# Fitting a minibinder to the copper chaperone CopZ

How can a binder cover a greasy patch without stranding the charges beside it? That was the problem posed by this site on the copper chaperone CopZ from Chloroflexota, where one helix presented valine, alanine and methionine next to a cluster of acidic side chains, with a strand and a loop alongside.

The target sequence was: MMTKKRFQVQGMHCVGCAMTIDGALEDLPGVKSASANYARQIVDVEYDETRLTEAQIIAAVEQAGYKAAVSR

The starting minibinder, 91 residues long, was: SIEVEMERIGEGRVRGRALDEPYRGARMVLDPDPEDPNLLVARFFVEIDGRTFAKEYIYVKKPSELSDMLIEEIRDNFKMWILREYRRHNQ

Structure prediction before any mutation:
């Protein structure tokens, strides 16, 4: 089952940061797309929630060097 | 390495394209955001094995801030995106 969720991200300063986050998320199994936006400090992720959890998405962003949380 | 041609085509507007194989199917456009005068929107495109892949990135820059230095930054980001897409989809 595919779902689309927004995550708040801290520490993006440029498109290079956004590209790094997108790449890290796109490498995860179950991610269909990732779209980071440093102007709004968010990343929108479309993924298979039977294969991937919010916590795993947050962990991947944090391993890339940024802080992340689920958007309310 | 990837050779990319960047051309100013208007205020806050740029067109880019890869010149050499295998990347010749890659192109991009940069335009001002119609709803926010402080943003430029880059749209990257590449064709790999007959399939088109696309991505959008937002730069926090006004059209008046589209310097040659910024165009070089955009060129470098576009090159890096092309290489990543080829790696991901050209196995």

Every structure and binding outcome here was predicted by computation, and none was measured. Each variant was made from the working design, the best one so far, and compared with it.

## p.Tyr57Phe

The binder's Tyr57, on its fifth strand, lay against the target's Val15, Ala18, Met19 and Asp22 and hydrogen-bonded to Asp22. With p.Tyr57Phe, the predicted interaction suffered badly. Phenylalanine kept the nonpolar contacts but lost Asp22, suggesting that the hydroxyl mattered greatly.

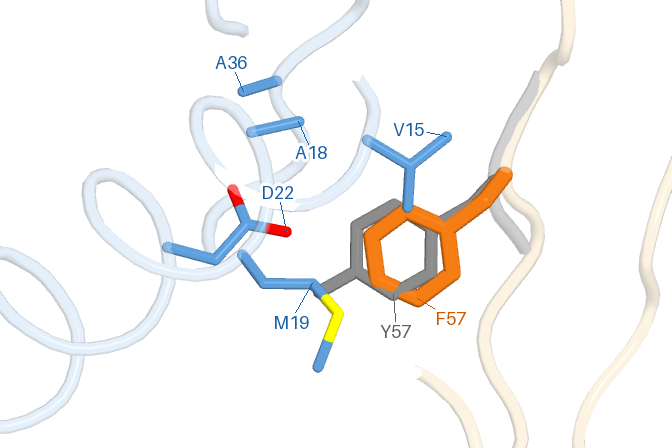
The p.Tyr57Phe site, with the old side chain gray, the new one orange, and target residues including Met19 and Asp22 blue. Throughout, dashed lines are the polar contacts of just the one model drawn; only those that persist from model to model count as bonds in the text.

## p.Lys55Leu

On the same strand, p.Lys55Leu replaced a lysine that formed salt bridges with the target's Asp22 and Glu26 and a hydrogen bond to its Ala34 backbone. The modelled hold became far looser. The variant could not be placed reliably on the target, plausibly because leucine offered neither charge nor a side-chain donor.

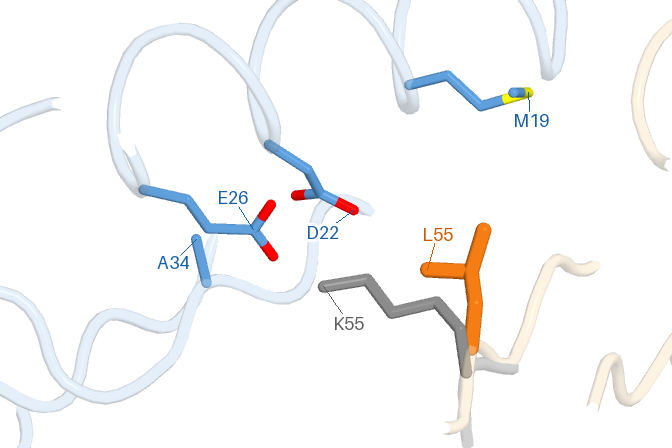
The p.Lys55Leu variant laid onto the earlier design's pose, near target Asp22, Glu26 and Ala34.

## p.Asn77Glu

Asn77, on the binder's first helix, rested against the target's Met19. Binding-wise, the p.Asn77Glu variant was predicted to be impaired. Glutamate reached the target's Val15 as well as Met19, but a charge beside those nonpolar groups may have been costly.

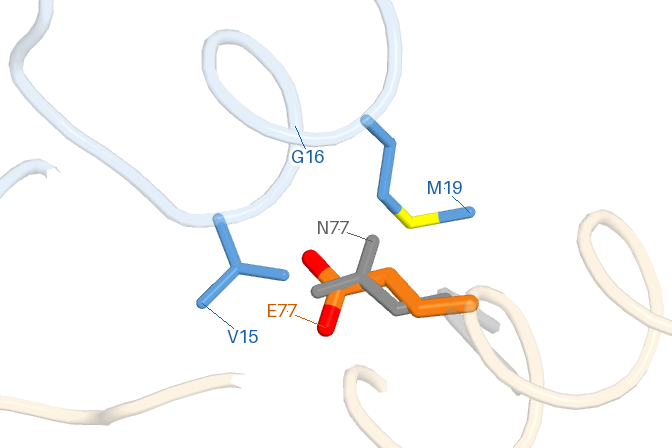
The p.Asn77Glu mutation beside target Val15, Gly16 and Met19.

## p.Asn77Val

Next, p.Asn77Val swapped that same Met19-facing amide for a branched hydrocarbon. The computed interaction suffered heavily. Valine touched the target's Val15 and Met19, and the binder's Met80 also met Met19, but its Tyr57 no longer packed against target Asp22. The extra nonpolar contact may have disturbed the neighbouring fit.

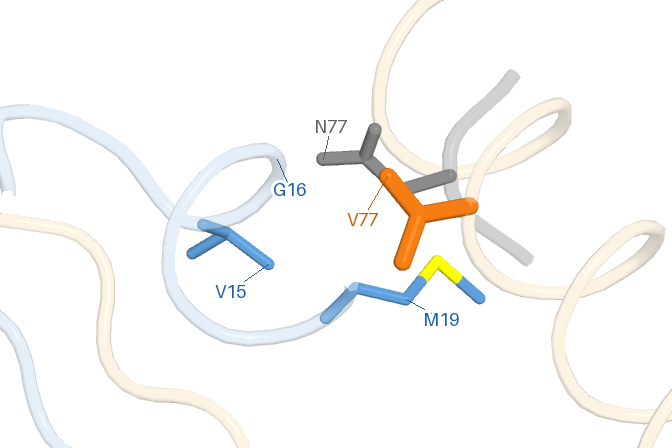
Target Val15, Gly16 and Met19 around p.Asn77Val.

## p.Tyr57Glu

The mutation p.Tyr57Glu put an acid in place of the ring spanning the target's Val15, Ala18, Met19 and Asp22. The expected hold was much looser, and no trustworthy bound arrangement emerged. Glutamate probably covered the patch poorly and repelled Asp22.

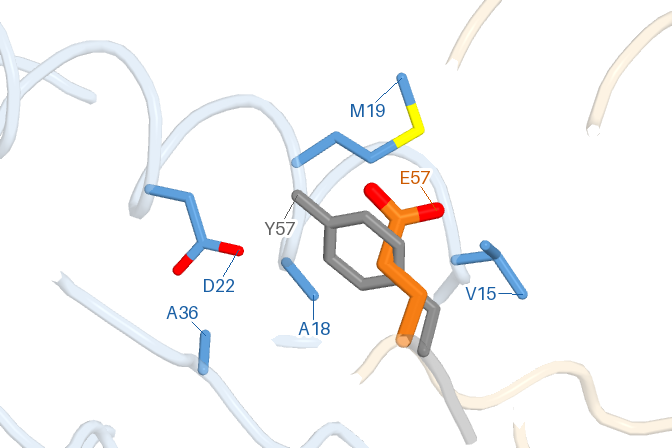
The p.Tyr57Glu mutation with target Val15, Ala18, Met19 and Asp22.

## p.Asn77Met

With p.Asn77Met, a long, flexible side chain replaced the asparagine beside the target's Met19. Predicted binding was severely impaired. Methionine contacted target Val15 and Met19, while the binder's Lys55 lost its packing against target Asp22. Flexibility apparently did not make a nonpolar residue acceptable here.

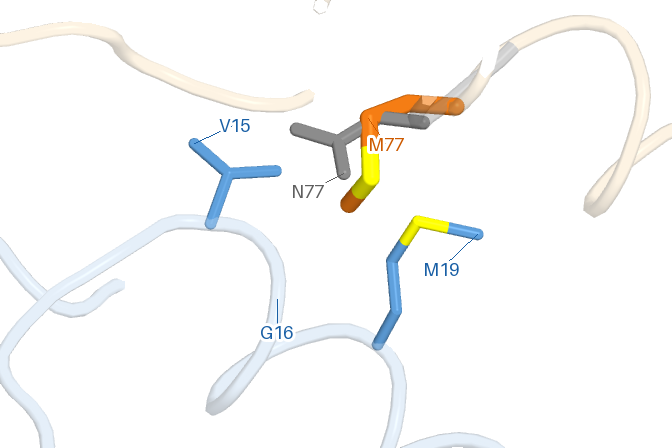
A view of p.Asn77Met with target Val15, Gly16 and Met19.

## p.Asn77Leu

The mutation p.Asn77Leu roughly kept the shape of the asparagine touching target Met19 but removed its polarity. The modelled interaction suffered greatly. Leucine touched the target's Val15 and Met19 with no contacts lost elsewhere, hinting that the amide itself was valuable.

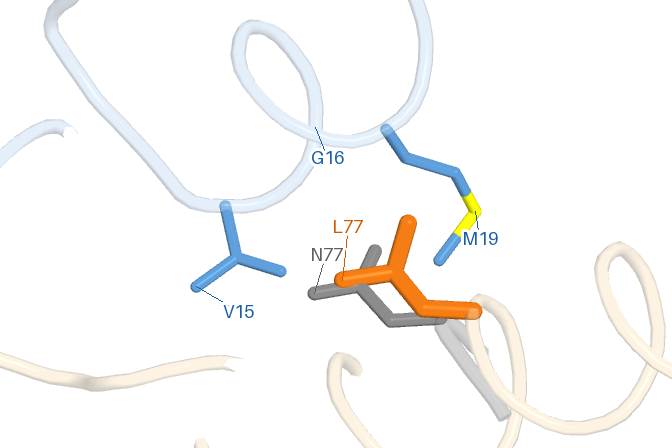
The p.Asn77Leu mutation facing target Val15, Gly16 and Met19.

## p.Trp81Ile

One turn along the binder's helix, p.Trp81Ile replaced a tryptophan that only grazed the target's Met19. The predicted hold loosened. Both Ile81 and the binder's Met80 now leaned on Met19, while its Lys55 stopped packing against target Asp22. Perhaps the large ring had helped support the binder's own structure.

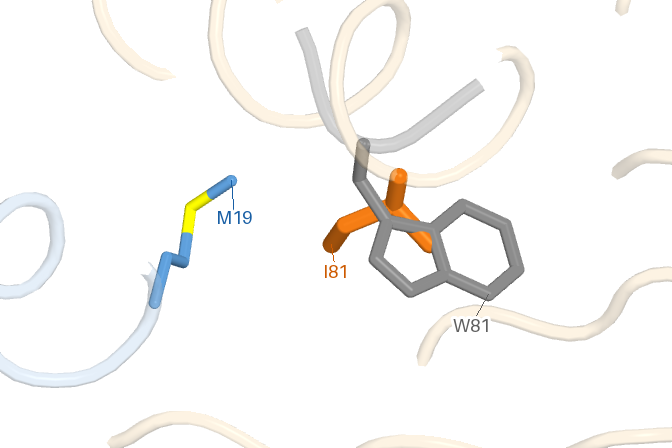
The p.Trp81Ile mutation next to target Met19.

## p.Tyr57Ser

The mutation p.Tyr57Ser kept a hydroxyl but removed the ring that lay across the target's helix from Val15 to Asp22. Computed binding was strongly impaired. Serine merely brushed the target's Ser35 and Ala36, and the interface shifted. The binder's Asp36, Phe44 and Ile58 picked up target Arg40, Met19 and Val15, respectively. However, its Tyr59 left Val15, and its Val60 lost both the backbone hydrogen bond to target Tyr38 and contact with target Ala39. The ring had likely helped seat the whole strand.

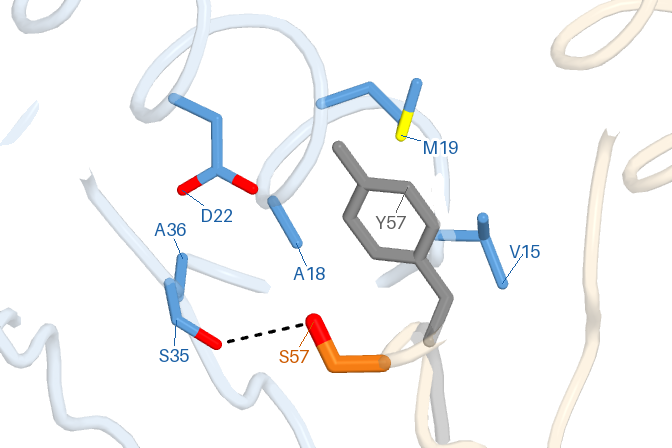
The p.Tyr57Ser mutation with target Met19, Asp22, Ser35 and Ala36.

## p.Ile58Thr

The binder's Ile58, also on the fifth strand, made only glancing contact with the target's Val15, Asn37, Tyr38 and Ala39. With p.Ile58Thr, the predicted interaction was essentially unaffected, and the starting sequence remained the working design. Threonine skimmed Val15, Asn37 and Tyr38, so neither side chain seemed to contribute much.

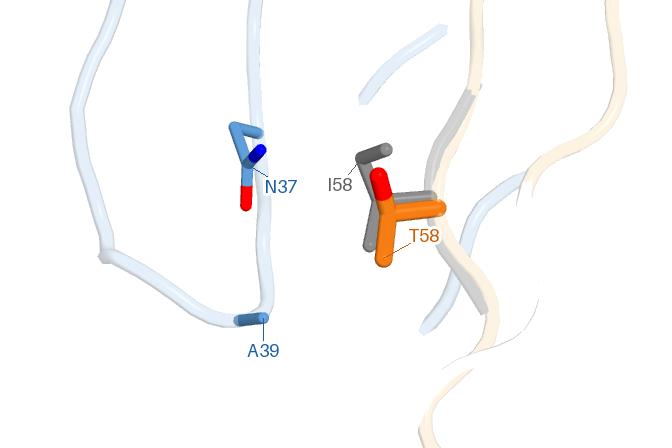
The p.Ile58Thr mutation near target Asn37 and Ala39.

## p.Ile58Trp

The mutation p.Ile58Trp put a broad aromatic ring in place of that lightly engaged isoleucine. The modelled hold tightened, and this variant became the working design. Tryptophan settled against the target's Asn37, and the binder's Leu39 gained contact with the target's Ala39. The larger side chain probably bridged a gap that isoleucine and threonine had left open.

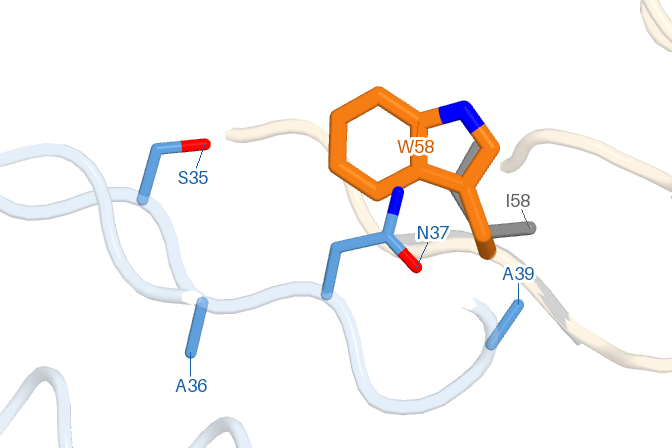
The p.Ile58Trp mutation alongside target Ser35, Ala36, Asn37 and Ala39.

## p.Lys55Arg

With Trp58 in place, p.Lys55Arg preserved the positive charge that engaged the target's Asp22, Glu26 and Ala34 backbone. Binding-wise, the variant was predicted to be greatly impaired. Arginine made the same salt bridges and hydrogen bond, so the contacts did not explain the result. Its bulkier tip may have fitted less comfortably.

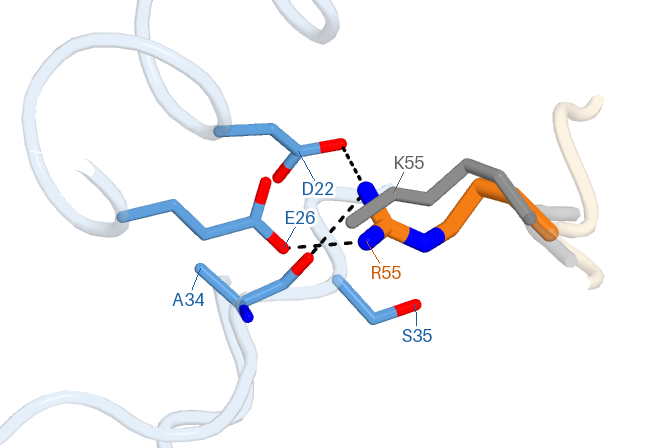
The p.Lys55Arg mutation among target Asp22, Glu26, Ala34 and Ser35.

## p.Asn77Tyr

In the working design, the binder's Asn77 now touched both Val15 and Met19 of the target. With p.Asn77Tyr, the computed interaction suffered sharply. Tyrosine kept those neighbours, reached target Gly16 and hydrogen-bonded to its backbone. Added contacts again failed to help, possibly because this position suited a compact, polar residue.

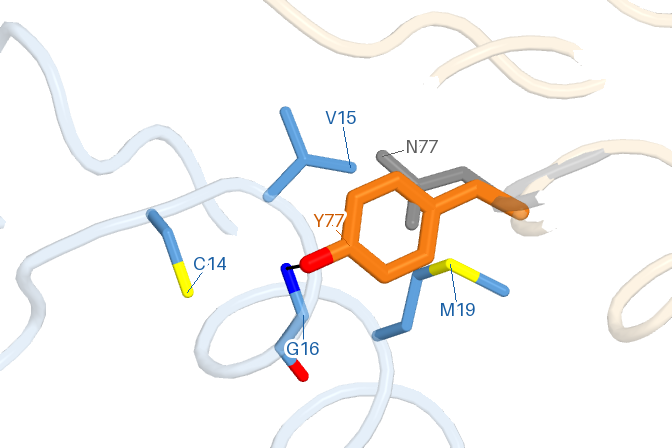
The p.Asn77Tyr mutation with target Cys14, Val15, Gly16 and Met19.

## p.Tyr57Met

The mutation p.Tyr57Met offered a flexible chain in place of the tyrosine covering the target's nonpolar patch and bonding to its Asp22. The expected hold was far looser. Methionine retained target Val15 and Met19 but lost Ala18 and Asp22, consistent with a need for ring and hydroxyl together.

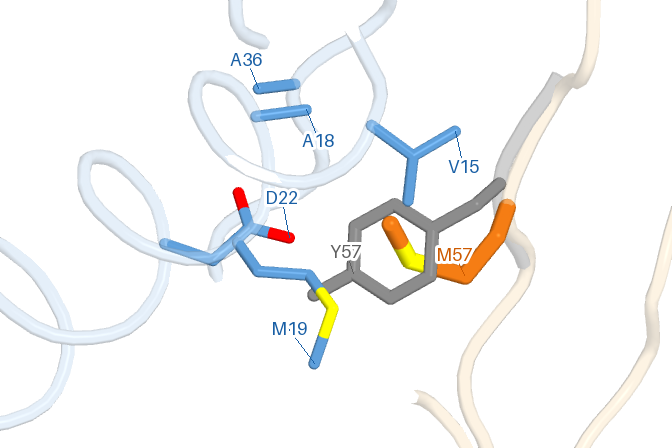
Target Val15, Ala18, Met19 and Asp22 around p.Tyr57Met.

## p.Leu39Lys

In a binder loop, p.Leu39Lys introduced a charge where leucine rested on the target's Ala39. Modelled binding was badly impaired. Lysine still touched that alanine, so the contacts gave no clear reason. A methyl group may simply have been a poorer partner for a charged side chain.

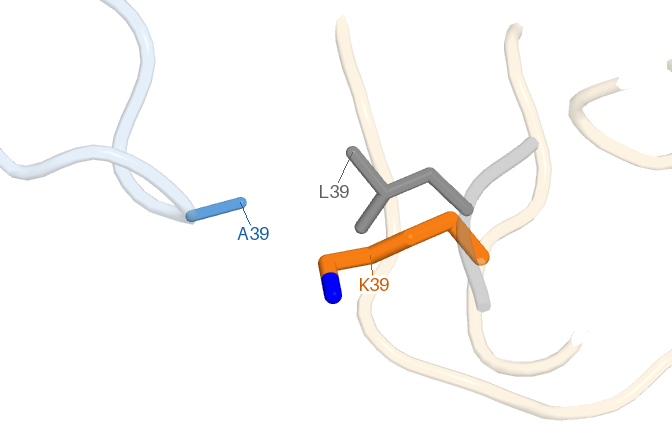
The binder's p.Leu39Lys mutation opposite the target's Ala39.

## p.Lys55Met

The mutation p.Lys55Met kept a long, unbranched chain but removed the amine that bonded to the target's Asp22, Glu26 and Ala34. The predicted interaction suffered severely. Methionine scarcely reached those residues or target Ser35, and the missing salt bridges and hydrogen bond were the likely cost.

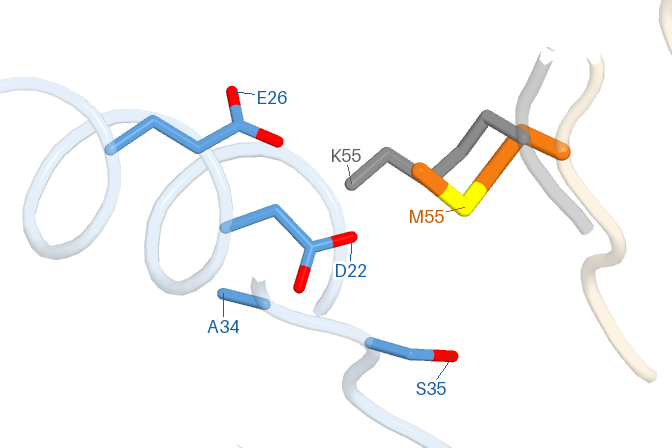
The p.Lys55Met mutation near target Asp22, Glu26, Ala34 and Ser35.

## p.Val60Leu

In the loop after the binder's fifth strand, Val60 touched the target's Tyr38 and Ala39 and made a backbone hydrogen bond to Tyr38. With p.Val60Leu, the computed hold became tighter, and the mutation was kept. Leucine preserved the bond and the packing with Tyr38 but gave up Ala39. Its longer reach may have suited the aromatic ring, although the contacts alone did not account for the gain.

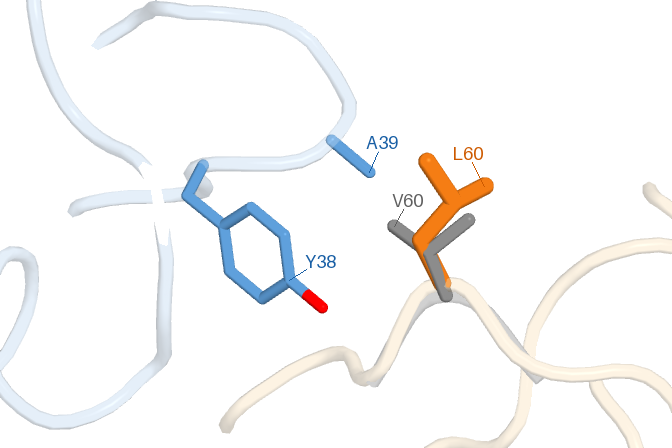
The p.Val60Leu mutation beside target Tyr38 and Ala39.

## What the predictions favored

The best design overall carried p.Ile58Trp and p.Val60Leu. It was predicted to bind better than the starting design, and its interface was modelled with confidence.

Its sequence was: SIEVEMERIGEGRVRGRALDEPYRGARMVLDPDPEDPNLLVARFFVEIDGRTFAKEYWYLKKPSELSDMLIEEIRDNFKMWILREYRRHNQ

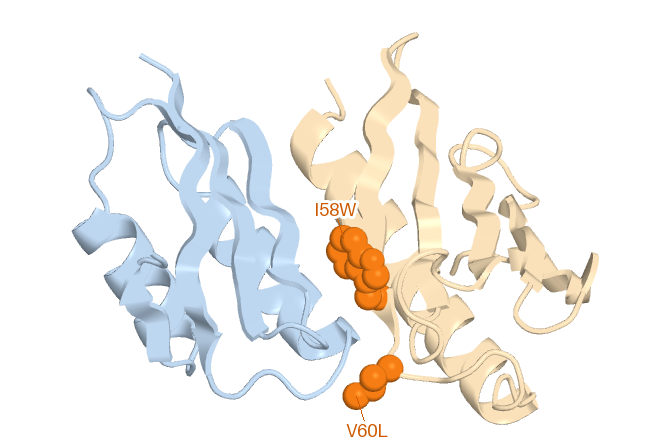
The final complex, with the target pale blue, the binder pale orange, and the side chains from p.Ile58Trp and p.Val60Leu as orange spheres.

The predictions favored a binder strand that answered both halves of the site's chemistry. Tyrosine at binder position 57 covered the target's Val15, Ala18 and Met19 while hydrogen-bonding to Asp22. Lysine at 55 formed salt bridges with the target's Asp22 and Glu26 and a hydrogen bond to its Ala34 backbone. The binder's Tyr59 also touched target Val15, and its Arg84 and Arg88 met the acidic cluster, though these positions were never varied.

The predicted gains lay along the target's Asn37 to Ala39 stretch, which favored a large aromatic residue at binder position 58 and leucine at 60, with leucine preferred over lysine at 39. On the binder's helix, the models preferred small, neutral, polar asparagine at 77 and tryptophan over isoleucine at 81.

The predictions argued against removing either the ring or the hydroxyl at binder position 57, against neutralizing or enlarging the charged group at 55, and against greasy, bulky or acidic residues at 77, even when they touched more of the target.